# Fitting an antibody to a DUF4276 domain protein

An antibody at this site must cover greasy side chains that lie among charged and polar ones. Burying the first kind is favorable, while burying the second is costly unless they find partners. The target is a DUF4276 domain-containing protein from Halobacteria, possibly a single domain of it, and the binder is an antibody Fv.

Target sequence: MSHALFLVEGPDDDRFVKDVLEPEMDEHAEVFKYSEKPNDVVDQTIALFAGEHDSHYYVTDLDRGTDERGDCSNCDQRERHERRRYDIKSPFSILVAVDAVEGWYLAGVPDEMANEMAVYPPSDTTYVGKDEFVEVFCESDYESQEQLKIDITQKYEYDYDLARQRNDSFAYVADAVGL

Starting antibody: VH: EVQLQESGPSLVKPSQTLSLTCSVTGDLSILGDWSWIRKFPGNKLEYMGYIFPVDYTNYHPSLKSRISITRDTSKNQYYLQLNSVTTEDTATYYCARDELAYWGQGTSVTVSS VL: DIVLTQSPATLSVTPGDSVSLSCRASQSLGFGLHWYQQKSHESPRLLIKYGAELESGIPSRFSGSGSGTDFTLSINSVETEDFGMYFCQQSYSTIVTFGGGTKLEIK

Predicted structure:
């Protein structure tokens, strides 16, 4: 079986890759969480493992209007920013979640599932960042955002076709990783 | 399935160096961290430190001056060296992998004259 | 260092009871708290990560809740195999720490 390397920001991305992407891929996903490591360790790890897998992906959020991550308003700007941040080169493809991975979580929640969970995502999740996800969570009976994310990916059946319709960045990533 | 096994001496004299080996089978990932943890008499757990790819290490501040964690990836082995031991280093030592998801069986070490 | 205080120190129950174990942190951890079980003569076993995520292969009678400074591990209908030590562990700080443990024992 082929192997794909995913560099992801943190646990929410790791869960999404392992629970949503990997089961529908022809490749086994191996995940490295970069936000929990010093920048120079991340740079060196990227350089060391470049070309050691069949596919290489770096996943990041667009995160519009967030000063701490640079002022990026589109995927091309975010890609250039992240490549510069960690000196990311070939063979890594940059995959940008719009507006964040939280939008991907909600994108695959069809009406029947939403009713069972009492969680009602918007029909266009490209505007869902961390704050917008909090709003959806706060109107639910869930005790934590993590439990809501866990249930979306592990307890219920994620709807890939709906997710492609609701979030163009998910549609792009789904094609890129061979869903 | 991942299996970790600690090995080394069960008795070490004060002021000597404690050297332990963690041998790993069934693990194909090279991206994970490798940690050493110890459990003192009385069930107190202490995280000692880890080694990460590119030989990056991070040690508990209280051990920093006398601990060394190293690896030999060709043997799939990870090593703990703790210098200048005292009786307060008597503990069960564990190795662990992937942010403490997988633990070895532990090896009991007594530091005594 | 982040101090994790587990309570109670010992919890005596009959199989079939449902129980909750507490872990309180000296500062907010967000969701960076994890739960382990250690039975006699065994290694620690990861049960719950990031406050609430059940580790693969762990029975669904285990659950985690809480965030910030107050975290709870719940066992719905304790089984005889569940008796042993339970530890919380935080990964919020680069200096990882553990709680002092709760002993779950048969009444």
């Amino acid at each position: 079986m082929s192997h794909a390397l995913f560099l992801v920001e943190g646990p929410d991305d790791d869960r999404f890759v392992k629970d949503v992407l990997e089961p529908e891929m022809d490749e086994h996903a191996e995940v490295f969480k970069y936000s929990e490591k010093p920048n120079d360790v991340v740079d060196q790890t990227i350089a060391l493992f470049a070309g050691e897998h069949d596919s290489h992906y770096y996943v990041t959020d667009l995160d519009r209007g967030t000063d701490e991550r640079g002022d990026c308003s589109n995927c091309d700007q975010r890609e250039r920013h992240e490549r510069r941040r960690y000196d990311i080169k070939s063979p890594f493809s940059i995959l940008v979640a719009v507006d964040a991975v939280e939008g991907w979580y909600l994108a695959g929640v069809p009406d029947e599932m939403a009713n069972e969970m009492a969680v009602y995502p918007p029909s266009d999740t490209t505007y869902v960042g961390k704050d917008e996800f909090v709003e959806v969570f706060c109107e639910s009976d869930y005790e934590s955002q993590e439990q809501l994310k866990i249930d979306i990916t592990q307890k219920y059946e994620y709807d890939y076709d709906l997710a492609r319709q609701r979030n163009d960045s998910f549609a792009y990533v789904a094609d890129a990783v061979g869903l | 399935e991942v299996q970790l096994q600690e090995s080394g001496p069960s008795l070490v004299k004060p002021s000597q160096t404690l050297s332990l080996t963690c041998s790993v089978t069934g693990d194909l990932s090279i991206l994970g961290d490798w940690s050493w943890i110890r459990k003192f008499p009385g069930n107190k757990l202490e995280y000692m430190g880890y080694i990460f790819p590119v030989d990056y290490t991070n040690y508990h501040p209280s051990l920093k001056s006398r601990i060394s964690i190293t690896r030999d990836t060709s043997k799939n082995q990870y090593y703990l060296q703790l210098n200048s031991v005292t009786t307060e280093d008597t503990a069960t030592y564990y190795c662990a992998r992937d942010e403490l998801a997988y633990w070895g069986q532990g090896t009991s070490v007594t530091v005594s004259s | 260092d982040i101090v994790l205080t587990q309570s109670p120190a010992t919890l005596s129950v009959t199989p079939g009871d449902s129980v909750s174990l507490s872990c309180r942190a000296s500062q907010s951890l967000g969701f960076g708290l994890h739960w382990y079980q250690q039975k006699s003569h065994e290694s620690p076993r990861l049960l719950i990560k990031y406050g609430a995520e059940l580790e693969s292969g762990i029975p669904s009678r285990f659950s985690g809740s809480g965030s910030g400074t107050d975290f709870t591990l719940s066992i719905n209908s304790v089984e005889t195999e569940d008796f042993g030590m339970y530890f919380c562990q935080q990964s919020y700080s680069t200096i990882v720490t553990f709680g002092g443990g709760t002993k779950l024992e048969i009444k």

Nothing here is measured in a laboratory: structures and outcomes alike are computed. Numbering runs sequentially along each chain, without an antibody scheme.

At the start, the heavy-chain CDR-H1 and CDR-H2 loops cover the target's strand residues Leu5 and Phe32 and a helix bearing Val41, Leu48 and Phe49. Heavy-chain Glu99 forms a salt bridge with target Lys33, and the light chain reaches a more polar area around target Arg15, Glu146 and Gln154. Each mutant is made from, and compared with, the best design so far, called the reference.

## 1. Heavy-chain Val54Leu

Heavy-chain Val54, in CDR-H2, rests against the target's helical Gln44 and Leu48. Does Val54Leu hurt or help predicted binding?

It hurts badly, and the mutant has no reliable placement on the target. Leucine is also hydrophobic but branches one carbon farther from the backbone, so shape may matter here.

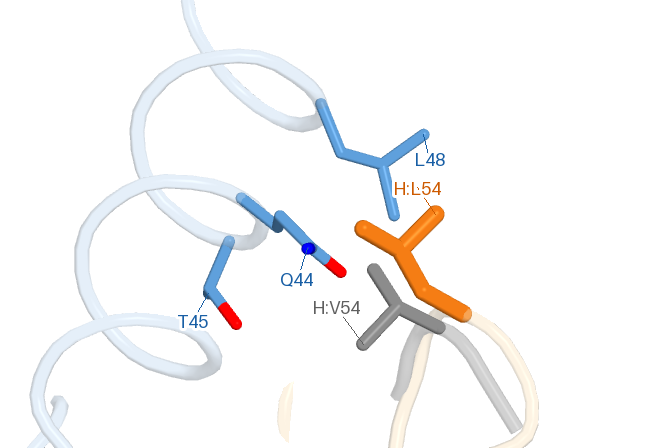
Heavy-chain Val54Leu beside target Gln44, Thr45 and Leu48, with the old side chain gray, the new one orange and target residues blue. Dashes in these pictures mark polar contacts in a single prediction; the description keeps to bonds found in a majority of the models.

## 2. Heavy-chain Leu31Tyr

In CDR-H1, heavy-chain Leu31 touches target Leu5, Glu30 and Phe49. Does Leu31Tyr make the antibody a weaker binder?

Yes, it is predicted to be weaker. Tyrosine keeps Leu5 and Phe49 and reaches target Phe32 and His53, but gives up packing against Glu30. A rigid ring with a polar tip probably suits this largely hydrophobic patch less well than an aliphatic group.

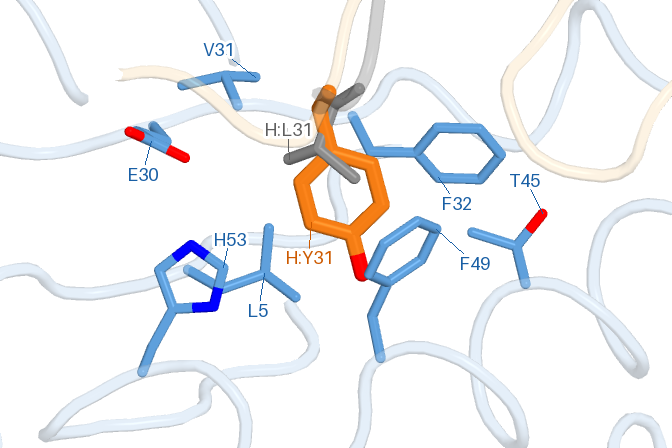
Heavy-chain Leu31Tyr among target Leu5, Glu30, Phe32, Phe49 and His53.

## 3. Light-chain Phe31Leu

Light-chain Phe31, in CDR-L1, lies against target Glu146. Would Phe31Leu count as affinity maturation?

No, it erodes predicted affinity. Leucine still touches Glu146, so the contacts do not explain the loss. Perhaps a flat ring covers the glutamate's carbon chain better.

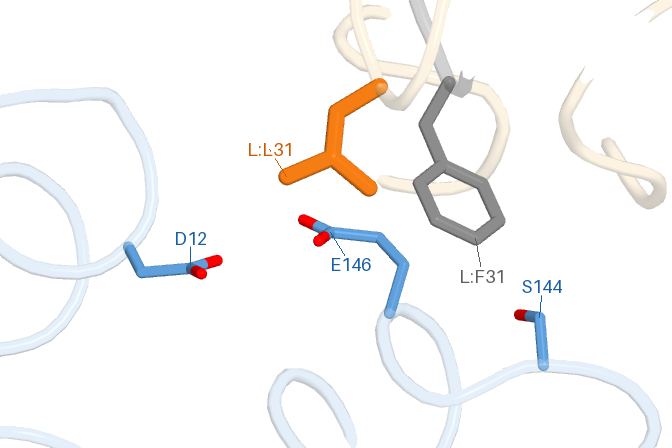
Light-chain Phe31Leu near target Asp12, Ser144 and Glu146.

## 4. Light-chain Ala52His

Light-chain Ala52, in CDR-L2, only grazes the target's helical Gln147 and Ile150. Does Ala52His strengthen binding?

No, predicted binding gets far weaker, leaving no trustworthy arrangement of the complex. The space beside the helix may be too narrow for a ring.

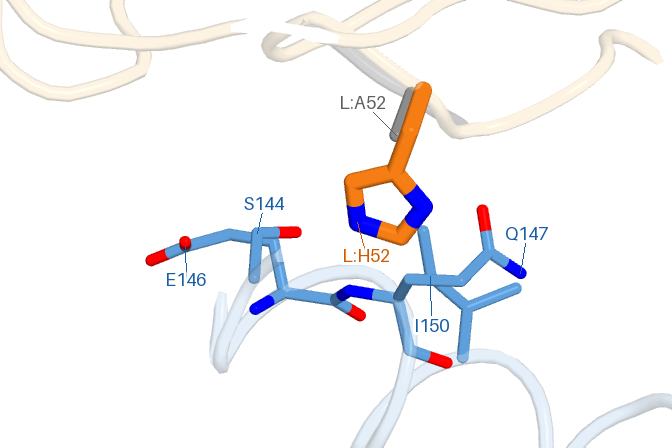
Light-chain Ala52His, laid onto the reference's pose, near target Glu146, Gln147 and Ile150.

## 5. Heavy-chain Ile30Phe and light-chain Tyr50Met

Heavy-chain Ile30, in CDR-H1, contacts target Phe49. Light-chain Tyr50, in CDR-L2, rests on target Pro11 and hydrogen-bonds to target Lys33. Do Ile30Phe and Tyr50Met together hurt or help?

They hurt predicted binding severely, and the docking becomes uncertain. Methionine lacks tyrosine's hydroxyl, and phenylalanine might crowd Phe49, but the two effects cannot be separated.

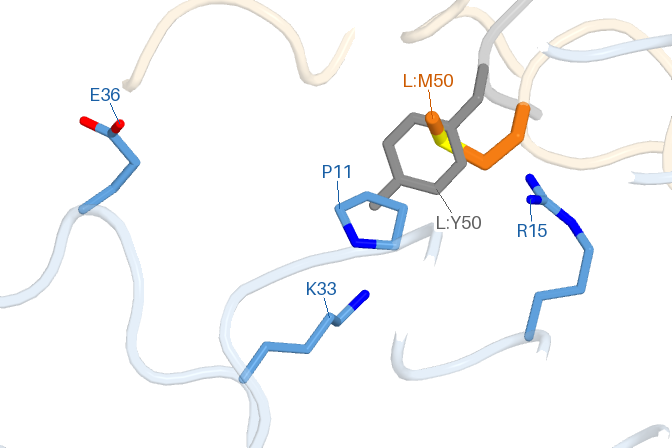
Light-chain Tyr50Met near target Pro11, Arg15, Lys33 and Glu36.

## 6. Heavy-chain Phe52Asp and light-chain Phe31Val

Heavy-chain Phe52, in CDR-H2, nestles among target Phe32, Lys37 and Val41, while light-chain Phe31 covers target Glu146. Do Phe52Asp and Phe31Val make a weaker binder?

Yes, a much weaker one by prediction, with no dependable pose. Aspartate would put charge against nonpolar groups, and valine removes a ring that leucine has already failed to replace. Either could contribute.

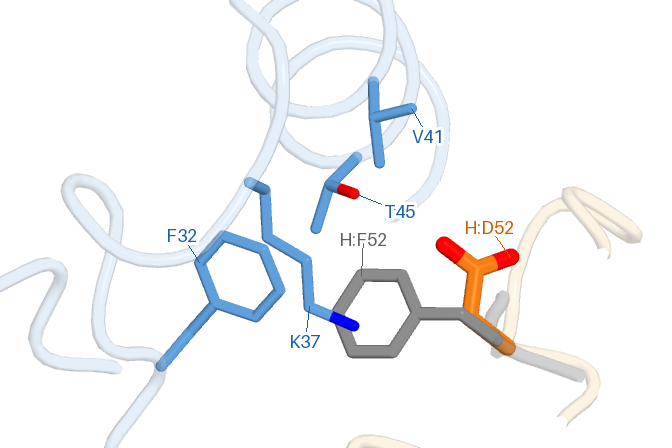
Heavy-chain Phe52Asp beside target Phe32, Lys37, Val41 and Thr45.

## 7. Light-chain Glu53Asp

Light-chain Glu53, in CDR-L2, forms a salt bridge with target Arg15, lies on target Ile150 and hydrogen-bonds to target Gln154. Is Glu53Asp an affinity-maturing mutation?

No, computed affinity falls sharply, and the complex is no longer modelled with confidence. Aspartate keeps the charge but is one methylene shorter, suggesting that the carboxylate needs glutamate's reach.

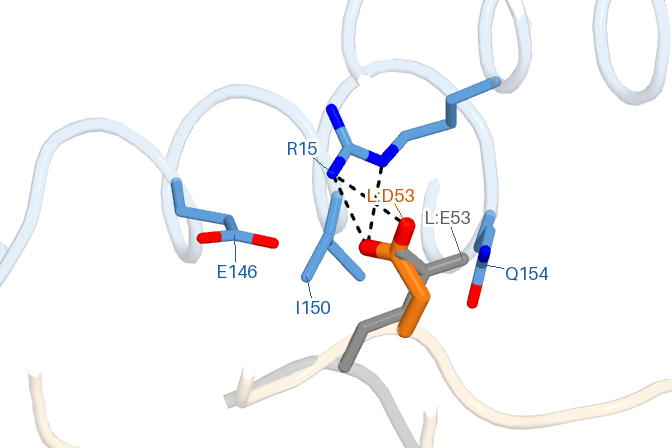
Light-chain Glu53Asp with target Arg15, Glu146, Ile150 and Gln154.

## 8. Heavy-chain Val54Thr and light-chain Ala52Tyr

Heavy-chain Val54 meets target Gln44 and Leu48, and light-chain Ala52 brushes target Gln147 and Ile150. Do Val54Thr and Ala52Tyr strengthen binding?

No, binding is expected to be far weaker, and no convincing pose emerges. Threonine keeps valine's shape but adds polarity, while tyrosine, like histidine earlier, brings a ring where space may be short. The loss cannot be assigned to one alone.

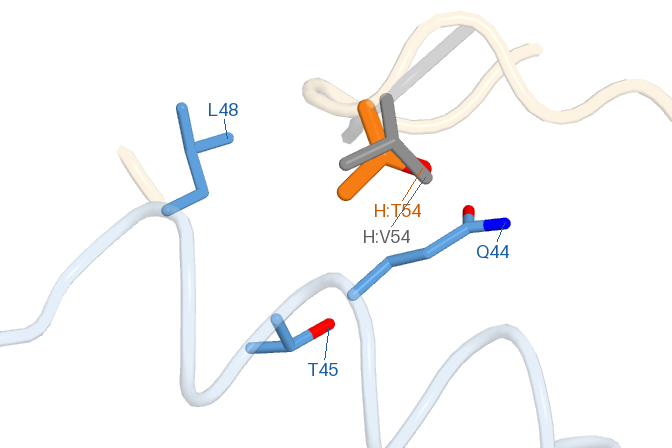
Heavy-chain Val54Thr beside target Gln44, Thr45 and Leu48.

## 9. Heavy-chain Ile30Trp and Phe52Arg

Heavy-chain Ile30 leans on target Phe49, and heavy-chain Phe52 on target Phe32, Lys37 and Val41. Do Ile30Trp and Phe52Arg hurt or help?

They hurt greatly in the prediction, which cannot place the antibody securely. Tryptophan may be too bulky, and arginine would bring positive charge beside Lys37, though neither is tested separately.

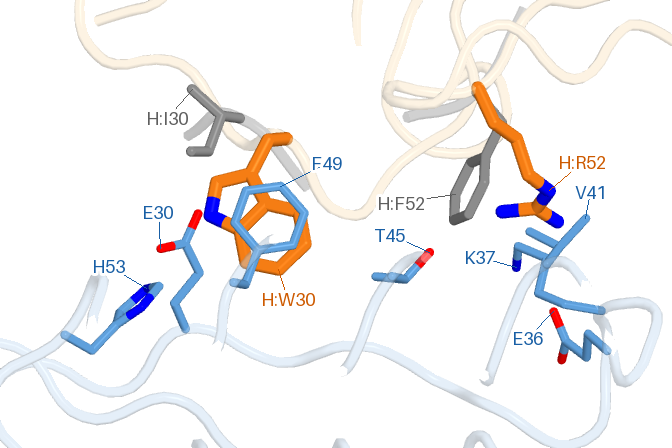
Heavy-chain Phe52Arg and Ile30Trp, laid onto the reference's pose, near target Glu30, Lys37, Val41, Phe49 and His53.

## 10. Light-chain Tyr50Ile

Light-chain Tyr50 offers packing to target Pro11 and a hydrogen bond to target Lys33. Does Tyr50Ile weaken the binder?

Yes, predicted binding is far weaker and the pose is unresolved. This single mutation shows that the position matters in itself, probably for tyrosine's ring, its hydroxyl or both.

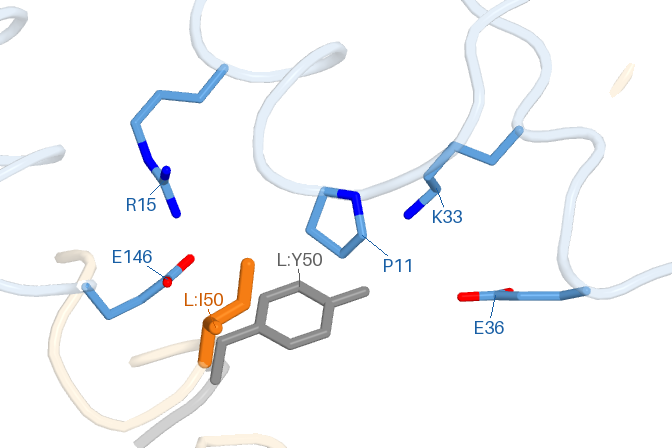
Light-chain Tyr50Ile near target Pro11, Arg15, Lys33 and Glu36.

## 11. Heavy-chain Val54Ala

Heavy-chain Val54 sits against target Gln44 and Leu48. Would Val54Ala mature affinity?

No, it erodes predicted affinity heavily, with no credible docking. A lone methyl group probably leaves too little contact with the helix.

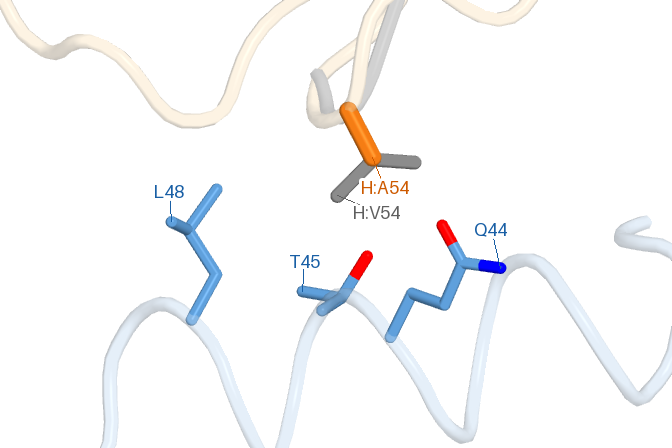
Heavy-chain Val54Ala beside target Gln44, Thr45 and Leu48.

## 12. Heavy-chain Val54Ile

Does Val54Ile, at the same heavy-chain contact with target Gln44 and Leu48, strengthen binding?

No, predicted binding stays about the same, and the reference keeps valine. Isoleucine holds those partners and adds target Val41, while heavy-chain Phe52 picks up target Thr45. Given the losses with leucine and alanine, this position seems to favor a hydrophobic side chain branched at the beta carbon, next to the backbone.

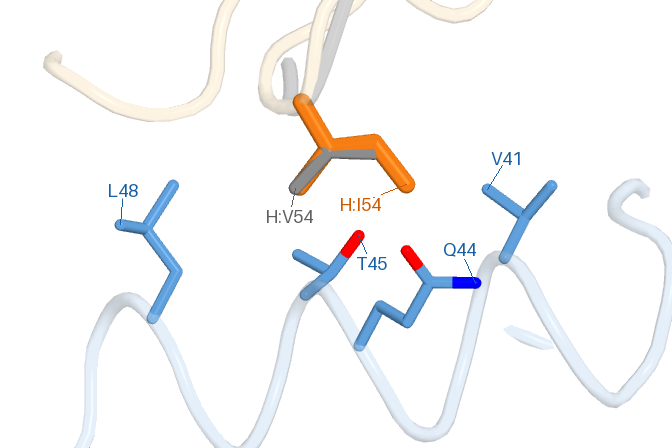
Heavy-chain Val54Ile beside target Val41, Gln44, Thr45 and Leu48.

## 13. Heavy-chain Tyr56Phe and light-chain Glu53Gln

Heavy-chain Tyr56, in CDR-H2, covers target Pro38 and Val41. Light-chain Glu53 engages target Arg15, Ile150 and Gln154. Do Tyr56Phe and Glu53Gln hurt or help?

They hurt predicted binding, and the pose is doubtful. Glutamine keeps glutamate's length but cannot form the salt bridge. That is a plausible cause, although the lost tyrosine hydroxyl may also count.

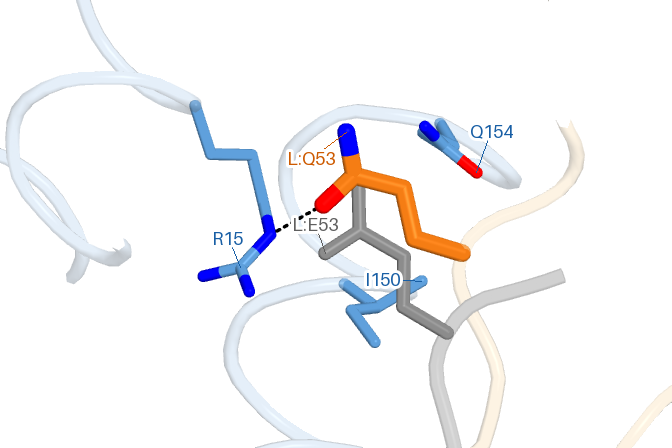
Light-chain Glu53Gln with target Arg15, Ile150 and Gln154.

## 14. Heavy-chain Leu31Ile

Heavy-chain Leu31 contacts target Leu5, Glu30 and Phe49. Does Leu31Ile make a weaker binder?

No, it is predicted to make a stronger one, and this mutant becomes the reference. Isoleucine keeps Leu5 and Phe49 and trades Glu30 for target Phe32 and Thr45. Elsewhere, new packing joins heavy-chain Ile30 to target His53, heavy-chain Phe52 to Thr45, and light-chain Glu53 to target Arg15. Tyrosine also reaches Phe32, so the advantage more likely lies in how a compact, beta-branched group fits between strands and helix.

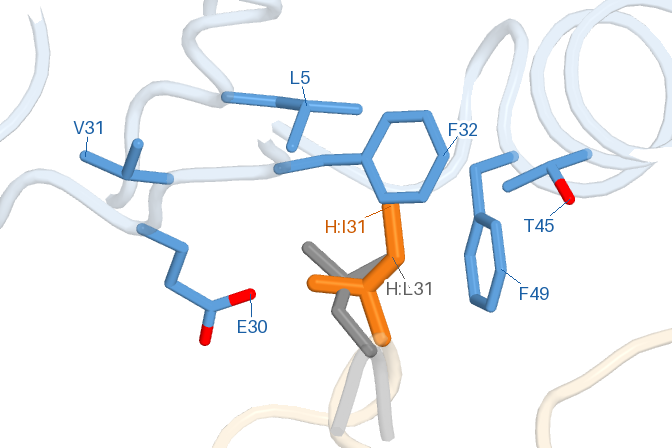
Heavy-chain Leu31Ile among target Leu5, Glu30, Phe32, Thr45 and Phe49.

## 15. Heavy-chain Pro53Val

Heavy-chain Pro53, in CDR-H2, touches target Phe49. Would Pro53Val count as affinity maturation?

Yes, predicted affinity rises greatly, and the mutation joins Leu31Ile in the reference. Valine still touches Phe49, but target Lys37 gains a salt bridge with heavy-chain Asp33 and packing from heavy-chain Tyr50 and Tyr56. Heavy-chain Ile31 loses target Thr45, and light-chain Glu53 loses its packing on target Arg15 while keeping the salt bridge. Removing proline's backbone constraint may let the loop settle around Lys37.

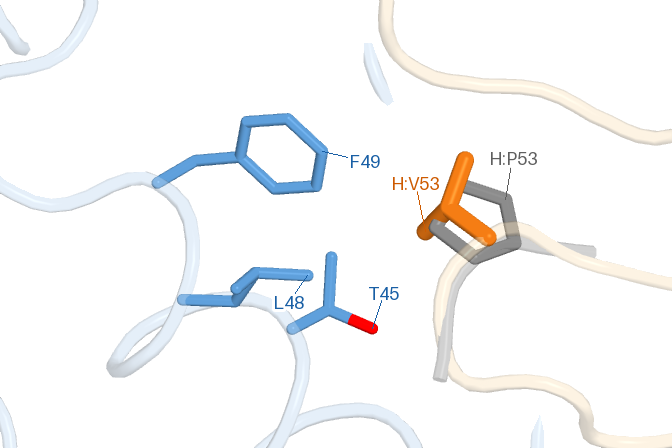
Heavy-chain Pro53Val near target Thr45, Leu48 and Phe49.

## 16. Heavy-chain Tyr56Lys and light-chain Tyr50Phe

Heavy-chain Tyr56 now lies against target Lys37, Pro38 and Val41. Light-chain Tyr50 still meets target Pro11 and hydrogen-bonds to target Lys33. Do Tyr56Lys and Tyr50Phe strengthen binding?

No, modelled binding gets far weaker, without a reliable pose, so the reference stands. The new lysine may be repelled by Lys37, and phenylalanine cannot make the hydrogen bond. Their separate costs are unknown.

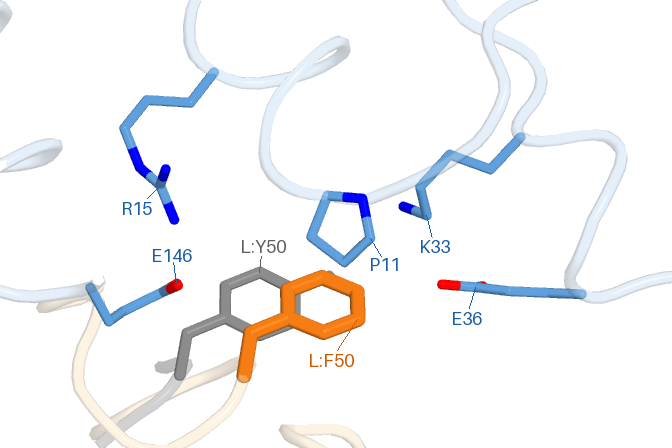
Light-chain Tyr50Phe near target Pro11, Arg15, Lys33 and Glu36.

## 17. Heavy-chain Ser29Lys and Ile30Leu

In CDR-H1, heavy-chain Ser29 hydrogen-bonds to target Glu30. Heavy-chain Ile30 bonds to that glutamate through the backbone and packs against target Phe49 and His53. Do Ser29Lys and Ile30Leu hurt or help?

They help predicted binding, and both enter the reference. Lysine replaces serine's hydrogen bond with packing against Glu30, leucine keeps isoleucine's contacts, and heavy-chain Ile31 regains target Thr45. Positive charge near the glutamate may be useful, although no salt bridge appears, and neither mutation can take the credit alone.

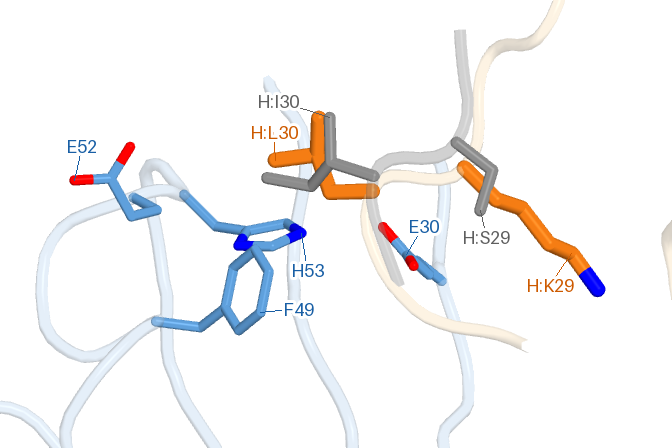
Heavy-chain Ile30Leu and Ser29Lys near target Glu30, Phe49, Glu52 and His53.

## What this target favors

The best design carries heavy-chain Ser29Lys, Ile30Leu, Leu31Ile and Pro53Val, with the light chain unchanged. It is predicted to bind far better than the starting antibody, through a confidently modelled interface.

Final antibody: VH: EVQLQESGPSLVKPSQTLSLTCSVTGDLKLIGDWSWIRKFPGNKLEYMGYIFVVDYTNYHPSLKSRISITRDTSKNQYYLQLNSVTTEDTATYYCARDELAYWGQGTSVTVSS VL: DIVLTQSPATLSVTPGDSVSLSCRASQSLGFGLHWYQQKSHESPRLLIKYGAELESGIPSRFSGSGSGTDFTLSINSVETEDFGMYFCQQSYSTIVTFGGGTKLEIK

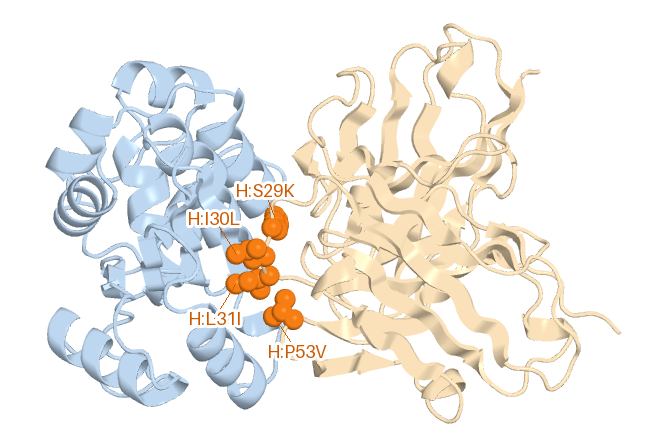
The final complex, with the target pale blue, the antibody pale orange and the side chains that differ from the start as orange spheres.

The predictions favor closely fitted aliphatic side chains over the target's Leu5, Phe32, Phe49 and neighboring helix surface. In the heavy chain, that means isoleucine at 31, valine in place of proline at 53, and valine or isoleucine at 54. Leucine at 30 is favored together with lysine at 29, beside target Glu30. Heavy-chain Phe52 and Tyr56 supply rings around target Lys37 and Val41, though their replacements are tested only in double mutants.

The target's positive charges meet acidic partners: Lys37 has heavy-chain Asp33, Lys33 has heavy-chain Glu99, and Arg15 has light-chain Glu53, where glutamate's length appears important. The light chain also does best with Phe31 against target Glu146, Tyr50 against target Pro11 and Lys33, and a small alanine at 52.

The predictions argue against rings at heavy-chain 31 or light-chain 52, leucine or alanine at heavy-chain 54, a shorter acid at light-chain 53, and aliphatic substitutes for light-chain Phe31 or Tyr50. More tentatively, they disfavor aromatic bulk at heavy-chain 30 and charge in place of heavy-chain Phe52 or Tyr56.